# Editing a minibinder against a Parcubacteria ribosomal subunit interface protein

The target is a ribosomal subunit interface protein from the Parcubacteria group, or possibly one domain of it.

Target sequence: MKIDIFAKNLELTNPIGVFIDNKIGGLAKLFRSDEIIKVKVEIARTTKHHRNGDVYHAEGNLNIDGKLVRAEADDSDIRIAITKVKDALQVEIKKFKEKKKDRARQSKE

Starting binder: MSISEIAREFLREMLIAYKKGNLEAQQDLLHDMYQVLKKALKNGEYTKKLKEYEKDLKSYAEYVENEKDDEKKEKAFKKAIEVVKKIVAQ

A model of the two together, with the target as the first chain:
Amino acid sequence: MKIDIFAKNLELTNPIGVFIDNKIGGLAKLFRSDEIIKVKVEIARTTKHHRNGDVYHAEGNLNIDGKLVRAEADDSDIRIAITKVKDALQVEIKKFKEKKKDRARQSKE
Amino acid sequence: MSISEIAREFLREMLIAYKKGNLEAQQDLLHDMYQVLKKALKNGEYTKKLKEYEKDLKSYAEYVENEKDDEKKEKAFKKAIEVVKKIVAQ
Repeated sequence: MKIDIFAKNLELTNPIGVFIDNKIGGLAKLFRSDEIIKVKVEIARTTKHHRNGDVYHAEGNLNIDGKLVRAEADDSDIRIAITKVKDALQVEIKKFKEKKKDRARQSKE
Repeated sequence: MSISEIAREFLREMLIAYKKGNLEAQQDLLHDMYQVLKKALKNGEYTKKLKEYEKDLKSYAEYVENEKDDEKKEKAFKKAIEVVKKIVAQ
């Protein structure tokens, strides 16, 4: 799995980059070892702030067989925002795989 | 970037997570620091001292992941901070 990270309005430190690689990279388990999967991750500090500090935005865009699987989340903790994205991507990947199985079964009929 | 330089960035974030009592960040930072050190040792930044630090961080990371008592977690994390300071001083 190849992960490209873009940061807007915040510093992409090594700890944050490593966290993204480990959390998002863990999704590689959902794919065969011969599959080449590319994920684009964007993290940002939003221009909207709230009473007690910054709000962070994370989003992930994953291309499977030419189809885009996308998730995003906001949180006051950047690591929580990234984890929410990982969890949402996992759900969407599983949905995509189930739909692919259903189409293959239907095309045989 | 050297393991000392990377560890310095981790140390800064670990100290913040400790001061704030952010247990989830503490666990994540410790796990990731261990993984980075493990990778650096495999990629040729090996010393006997760094291998000893890697074993210590592995033990603290596993402890924090499995311990349910928040105070015990934070105590282990503080000990891990001292190990990371030694890595920075390399």

All structures and binding outcomes here are model predictions, not experimental findings.

## Variant 1

The starting binder is the first incumbent, the design to beat. Do E13→V and L29→D improve its binding?

Result: No, a regression is predicted, and the starting binder stays. In the first helix, E13 hydrogen-bonds to target T13, rests on P15 and forms a salt bridge with R79. In the second, L29 lies against R79. The variant binds in a different pose, with V13 against target F19, R79 and I80, and D29 paired with K23. These contacts apparently fail to make up for the old ones.

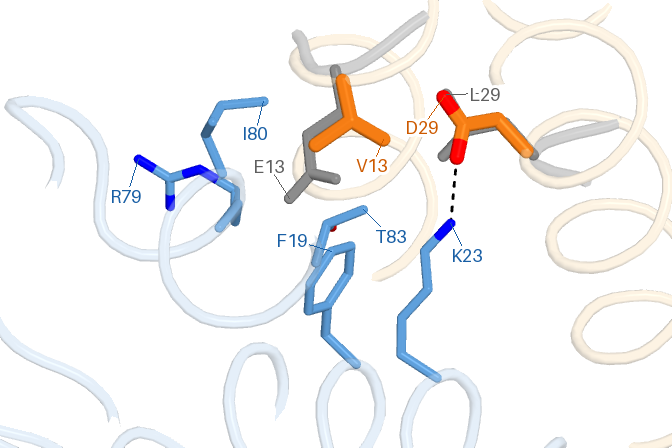
E13→V and L29→D near target F19, K23, R79 and I80, with the old binder laid onto the new pose (old side chains gray, new ones orange, target residues blue). These views use one predicted model apiece and draw its polar contacts as dashes; the description keeps to bonds found in a majority of the models.

## Variant 2

Assume I6→A and F10→P are introduced. Is binding predicted to drop?

Result: Yes, steeply, and no reliable pose emerges. In the incumbent's first helix, I6 leans on target N14 while F10 covers P15 and V18. Both edits remove nonpolar bulk, and proline, lacking a backbone NH, may also distort the helix.

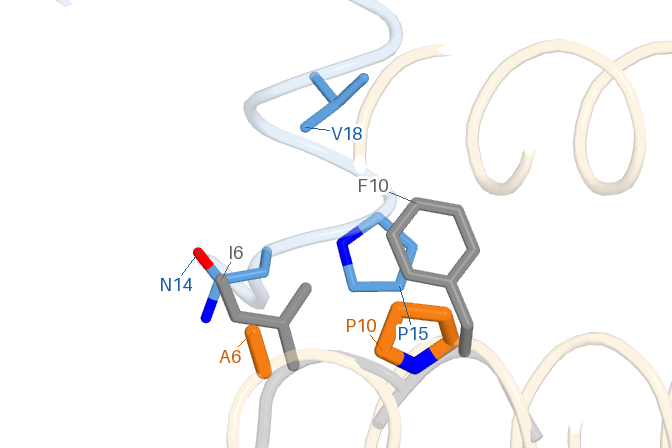
I6→A and F10→P laid onto the incumbent's pose, near target N14, P15 and V18.

## Variant 3

Would D28→Q and L29→E be worth keeping?

Result: No, predicted binding declines sharply, with no dependable placement. The incumbent's D28 lies against target F19, and its L29 against R79. Glutamate could in principle pair with that arginine, but this second loss with an acid at 29 suggests the site prefers nonpolar contact.

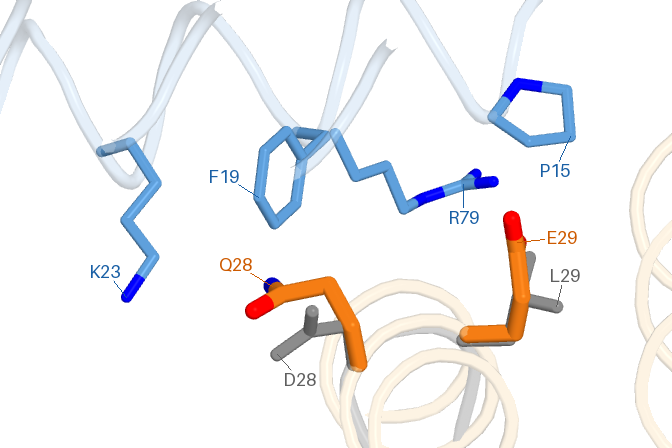
D28→Q and L29→E laid onto the incumbent's pose, near target F19 and R79.

## Variant 4

How does a variant with E9→Y and L29→V fare against the incumbent?

Result: It fares far worse in the prediction, and its pose is uncertain. Binder E9 hydrogen-bonds to target N14, including its backbone, and touches P15. Tyrosine is unlikely to reproduce that geometry, while the shorter valine may fall short of target R79.

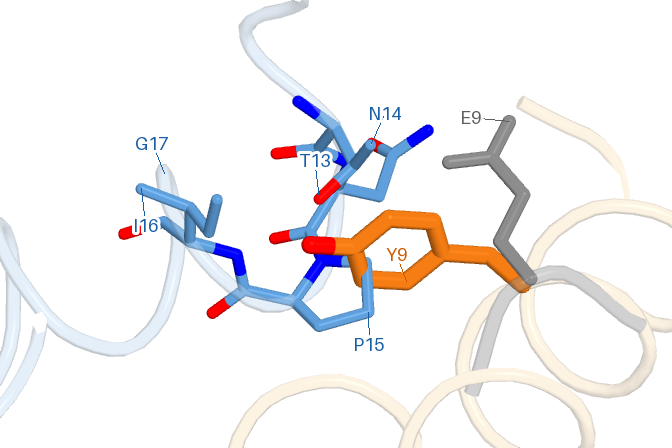
E9→Y laid onto the incumbent's pose, near target N14 and P15.

## Variant 5

Do E9→N, L29→W and D32→N undermine what the incumbent does well?

Result: Yes, severely, according to the model, which cannot place the binder with confidence. Asparagine at 9 may be too short to reach target N14, and tryptophan at 29 may crowd R79. Binder D32, which touches target V18 and hydrogen-bonds to N22, loses its charge. Any of these could be responsible.

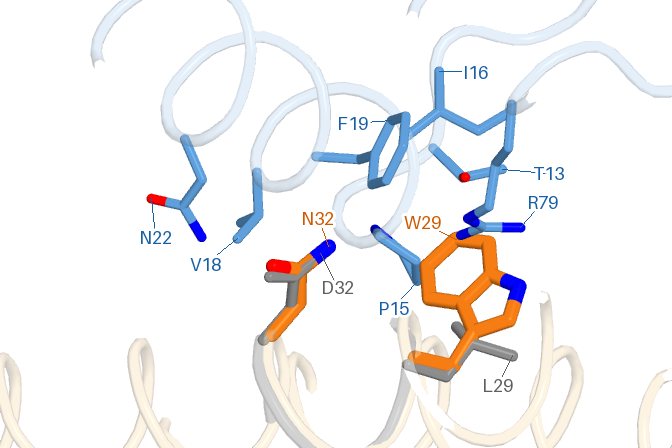
L29→W and D32→N laid onto the incumbent's pose, near target V18, N22 and R79.

## Variant 6

Is the interaction likely to be reinforced by M1→Q and E13→D?

Result: Yes, it is predicted to strengthen, and this variant becomes the incumbent. At the binder's N-terminus, M1 only grazes target N14, whereas the amide of Q1 hydrogen-bonds to it. The shorter D13 stays against target P15 but gives up the bond to T13 and the salt bridge with R79. The new hydrogen bond may outweigh those losses, though neither edit is tested alone.

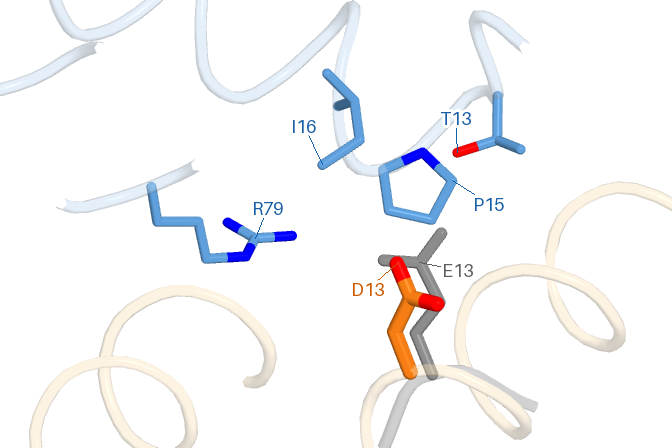
E13→D beside target T13, P15 and R79.

## Variant 7

Do E9→Y and F10→V represent an improvement in binding?

Result: No, a large regression is predicted, without a trustworthy pose. Tyrosine would relieve the like-charge proximity of binder E9 and target E11, but it removes the carboxylate that bonds to N14. Valine offers target P15 less surface than F10 does and is a poorer helix former.

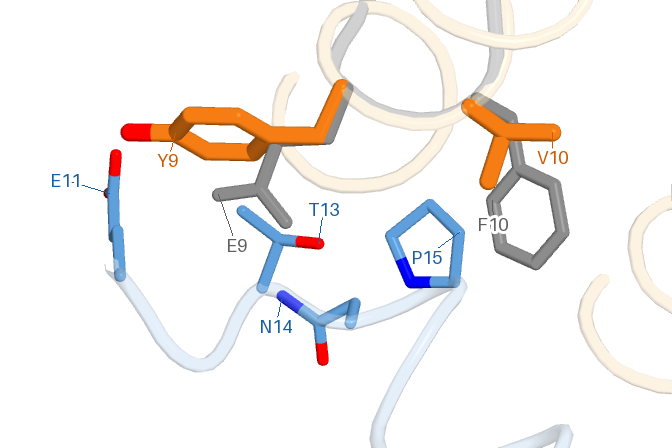
E9→Y and F10→V laid onto the incumbent's pose, near target E11, N14 and P15.

## Variant 8

Suppose I6→L and D13→Y are made. Is binding expected to drop?

Result: Yes, it is expected to fall a long way, and the model settles on no clear pose. Leucine reshapes the side chain that meets target N14. Tyrosine replaces a small acid beside target P15 with a large neutral ring, plausibly the more disruptive change.

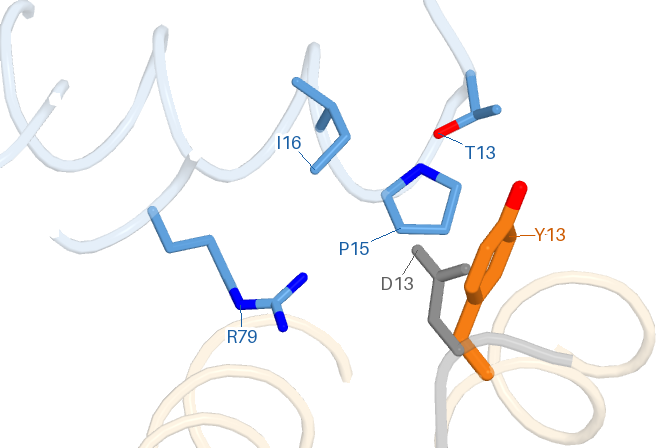
D13→Y beside target T13, P15 and R79.

## Variant 9

If E9→Q, D28→R and D32→E were adopted, would they be worth keeping?

Result: No, modelled binding declines greatly. Q9 retains the hydrogen bond to the backbone of target N14 but loses the other bond to that residue. R28 still meets target F19 but brings a positive charge near R79, which binder L29 no longer touches. E32 keeps target V18 while losing the bond to N22, which binder Q35 picks up. Repulsion and lost contacts probably both contribute.

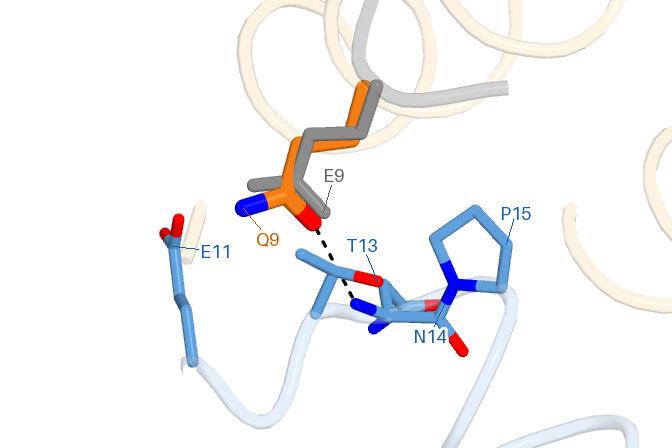
E9→Q beside target E11, T13, N14 and P15.

## Variant 10

How do F10→M, A25→S and L29→Y compare with the incumbent?

Result: They are predicted to fare much worse, leaving the pose unresolved. Flexible methionine replaces the ring against target P15. Serine and tyrosine add hydroxyls near target R79, which A25 only brushes and L29 lies against. Losing the F10 ring is a plausible cause, but the edits cannot be separated.

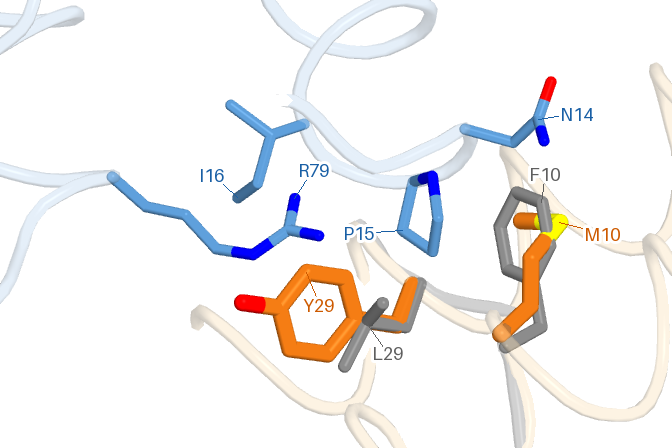
F10→M and L29→Y laid onto the incumbent's pose, near target P15 and R79.

## Variant 11

Do Q1→R, F10→L and V36→L undermine the incumbent's binding?

Result: Yes, heavily in the prediction, and no credible pose remains. The edits replace the amide bonded to target N14, remove the ring against P15 and enlarge the second-helix residue touching V18. Leucine keeps position 10 nonpolar, but it may not substitute for a flat aromatic face.

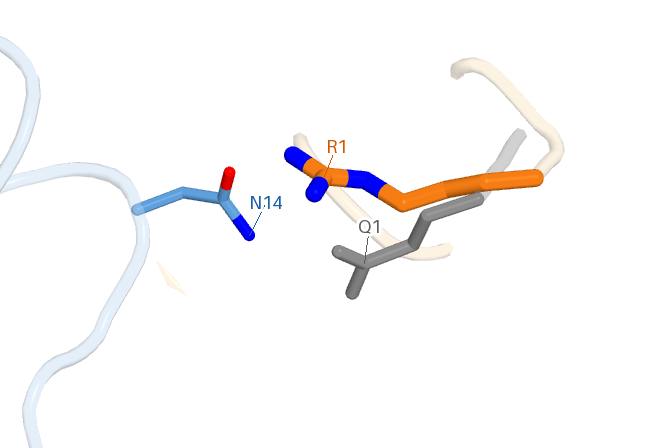
Q1→R laid onto the incumbent's pose, near target N14.

## Variant 12

Are D13→E and L29→F likely to reinforce the interaction?

Result: Yes, the model favors this variant, which becomes the incumbent. Restored E13 touches target P15, as D13 does. F29 keeps leucine's contact with target R79 and also reaches P15, while binder D28 gains a salt bridge with R79. Aromatic rings sit well against both proline and arginine, which may explain the gain.

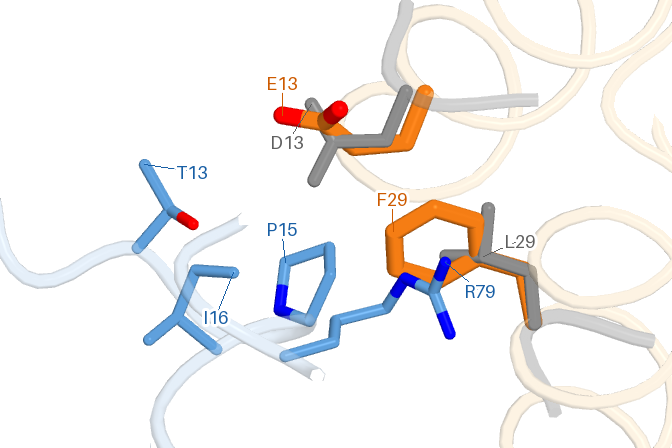
D13→E and L29→F beside target P15 and R79.

## Variant 13

Is the variant with F10→Y and A25→T an improvement?

Result: No, it is a major predicted regression, and the pose shifts. Y10 keeps target P15 but loses V18, while T25 sits more fully against R79 than alanine does. Binder E13, K20 and E24 gain salt bridges with target R79, D77 and K23, respectively. However, binder Q1 and I6 let go of target N14, and E9 loses its bond to that residue's backbone. The salt bridges seem unable to compensate.

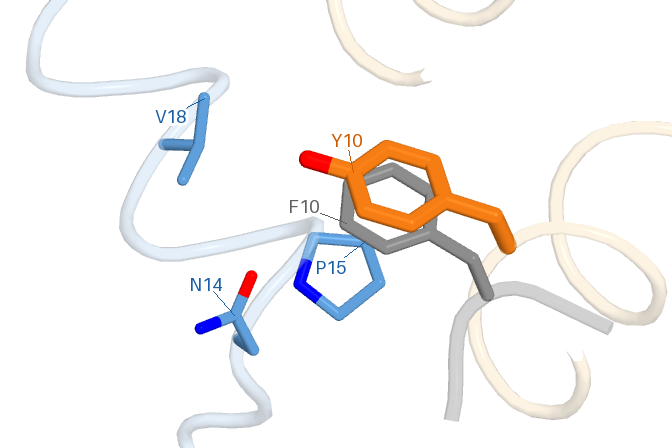
F10→Y beside target N14, P15 and V18.

## Variant 14

Assume F29→Y and H31→F are introduced. Is binding predicted to fall?

Result: No, it is predicted to rise, making this the incumbent. Y29 contacts target P15 and R79 just as F29 does. In the second helix, H31 has no consistent partner, and F31 only skims target N22. Such small contact changes do not explain the gain.

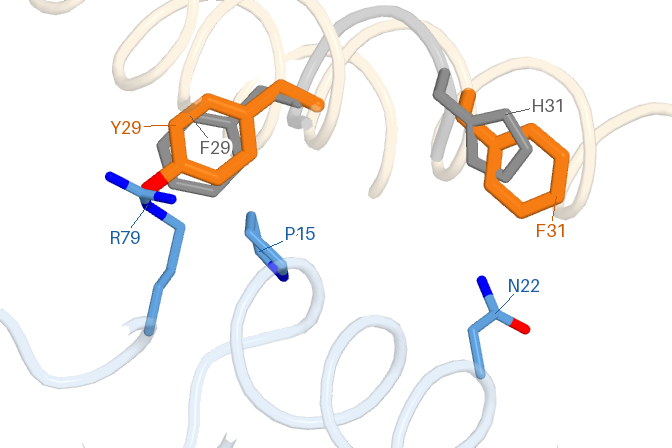
F29→Y and H31→F beside target P15, N22 and R79.

## Variant 15

Would A25→I, Y29→F and D32→G be worth adopting?

Result: Yes, predicted binding improves, and all three carry forward. I25 rests against target R79, which alanine hardly reaches. F29 adds target F19 to its contacts with P15 and R79. G32 gives up aspartate's contact with target F19 and its bond to N22, and only brushes V18 and N22.

Binder E13, K20 and E24 form salt bridges with target R79, D77 and K23, respectively. Binder D28 loses its bridge to R79, V36 leaves target V18, and E9 sits less closely against N14. Removing the side chain at 32 may let the helix settle into a better fit.

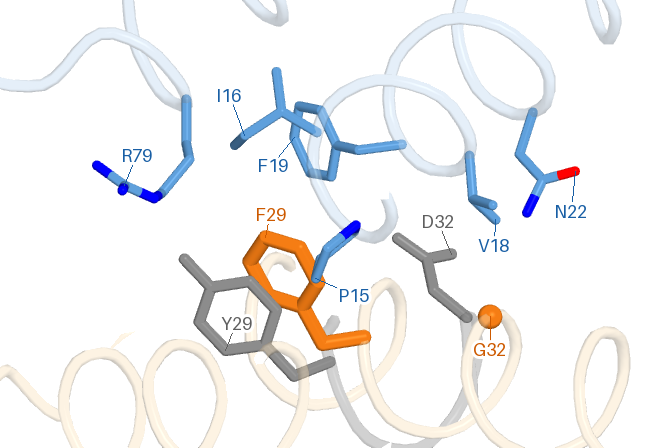
Y29→F and D32→G beside target P15, V18, F19, N22 and R79.

## Variant 16

How does a variant carrying E13→R and I25→P fare?

Result: It fares far worse in the model, with no convincing pose. Arginine replaces the acid paired with target R79, inviting repulsion. Proline removes the isoleucine lying against that same residue and may alter the start of the second helix.

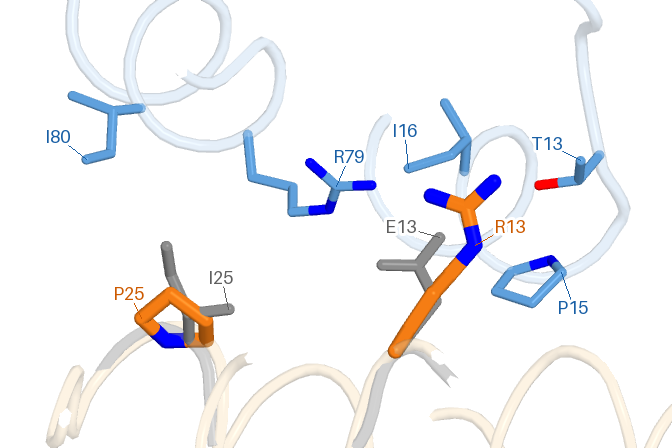
E13→R and I25→P laid onto the incumbent's pose, near target P15 and R79.

## Variant 17

Do F29→Y and Q35→I undermine the incumbent's strengths?

Result: Yes, predicted binding is much weaker. Y29 keeps target P15 and R79, even hydrogen-bonding to the latter, but loses F19. I35 cannot make glutamine's hydrogen bond to target N22 and finds no stable partner. Binder K20 loses target D77, although E9 and F10 gain contact with N14. Since Y29 is part of the gain in variant 14, the cost may come from Q35→I or from tyrosine's changed surroundings.

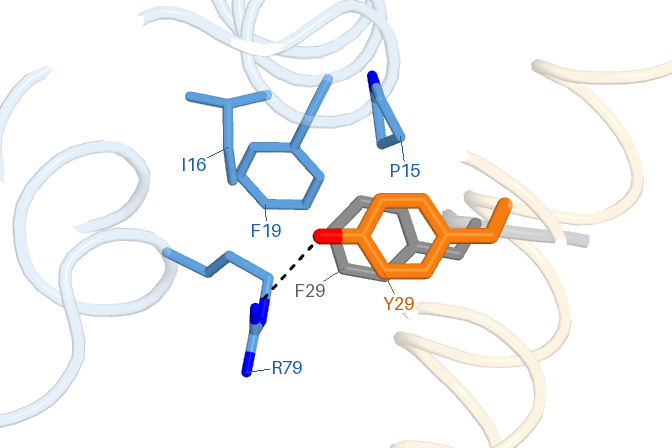
F29→Y beside target P15, F19 and R79.

## Variant 18

Is binding likely to be reinforced by E13→R and G32→F?

Result: No, it is predicted to weaken greatly, and the binder cannot be reliably placed. The charge facing target R79 is again reversed. Phenylalanine also adds a large ring where glycine approaches target V18 and N22, possibly forcing the surfaces apart.

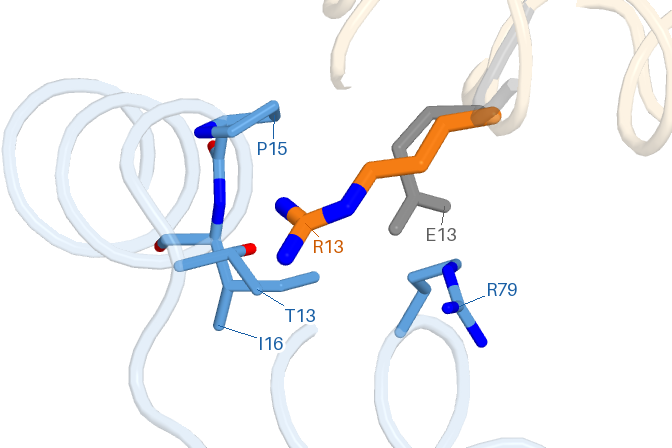
E13→R laid onto the incumbent's pose, near target P15 and R79.

## The final design and what the target wants

The best design is variant 15, predicted to bind far better than the start and with a confidently modelled interface. Its net edits are M1→Q, A25→I, L29→F, H31→F and D32→G.

Final sequence: QSISEIAREFLREMLIAYKKGNLEIQQDFLFGMYQVLKKALKNGEYTKKLKEYEKDLKSYAEYVENEKDDEKKEKAFKKAIEVVKKIVAQ

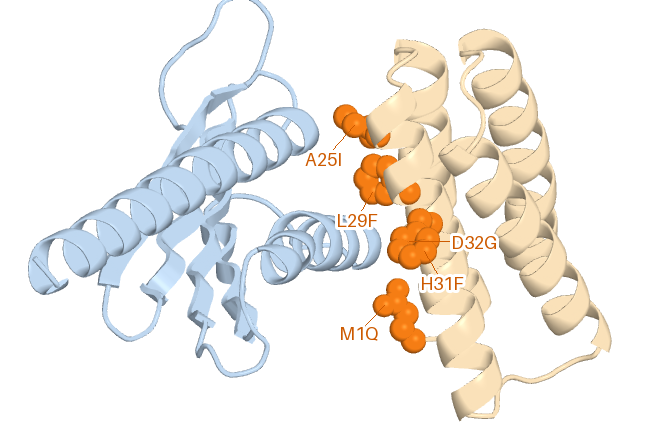
The final complex, with the target pale blue, the binder pale orange and side chains that differ from the start as orange spheres.

No edit is tested alone, so preferences at single positions are inferences. Around target N14, the predictions favor hydrogen-bonding side chains at binder positions 1 and 9 (glutamine and glutamate), supported by I6. Over target P15, they favor phenylalanine at 10, also reaching V18, and an aromatic ring at 29, where phenylalanine also reaches F19 and R79.

Target R79 appears to suit both nonpolar contact, from I25 and F29, and an acid at 13. Binder K20 supplies a positive charge for target D77, while E24 and D28 supply negative ones for K23. Near target N22, the favored combination is F31, a minimal residue at 32 and a hydrogen-bonding Q35.

The predictions argue against replacing E9 or F10, placing positive charge near target R79, putting an acid at 29, adding bulk at 32, or introducing proline into the contacting helices.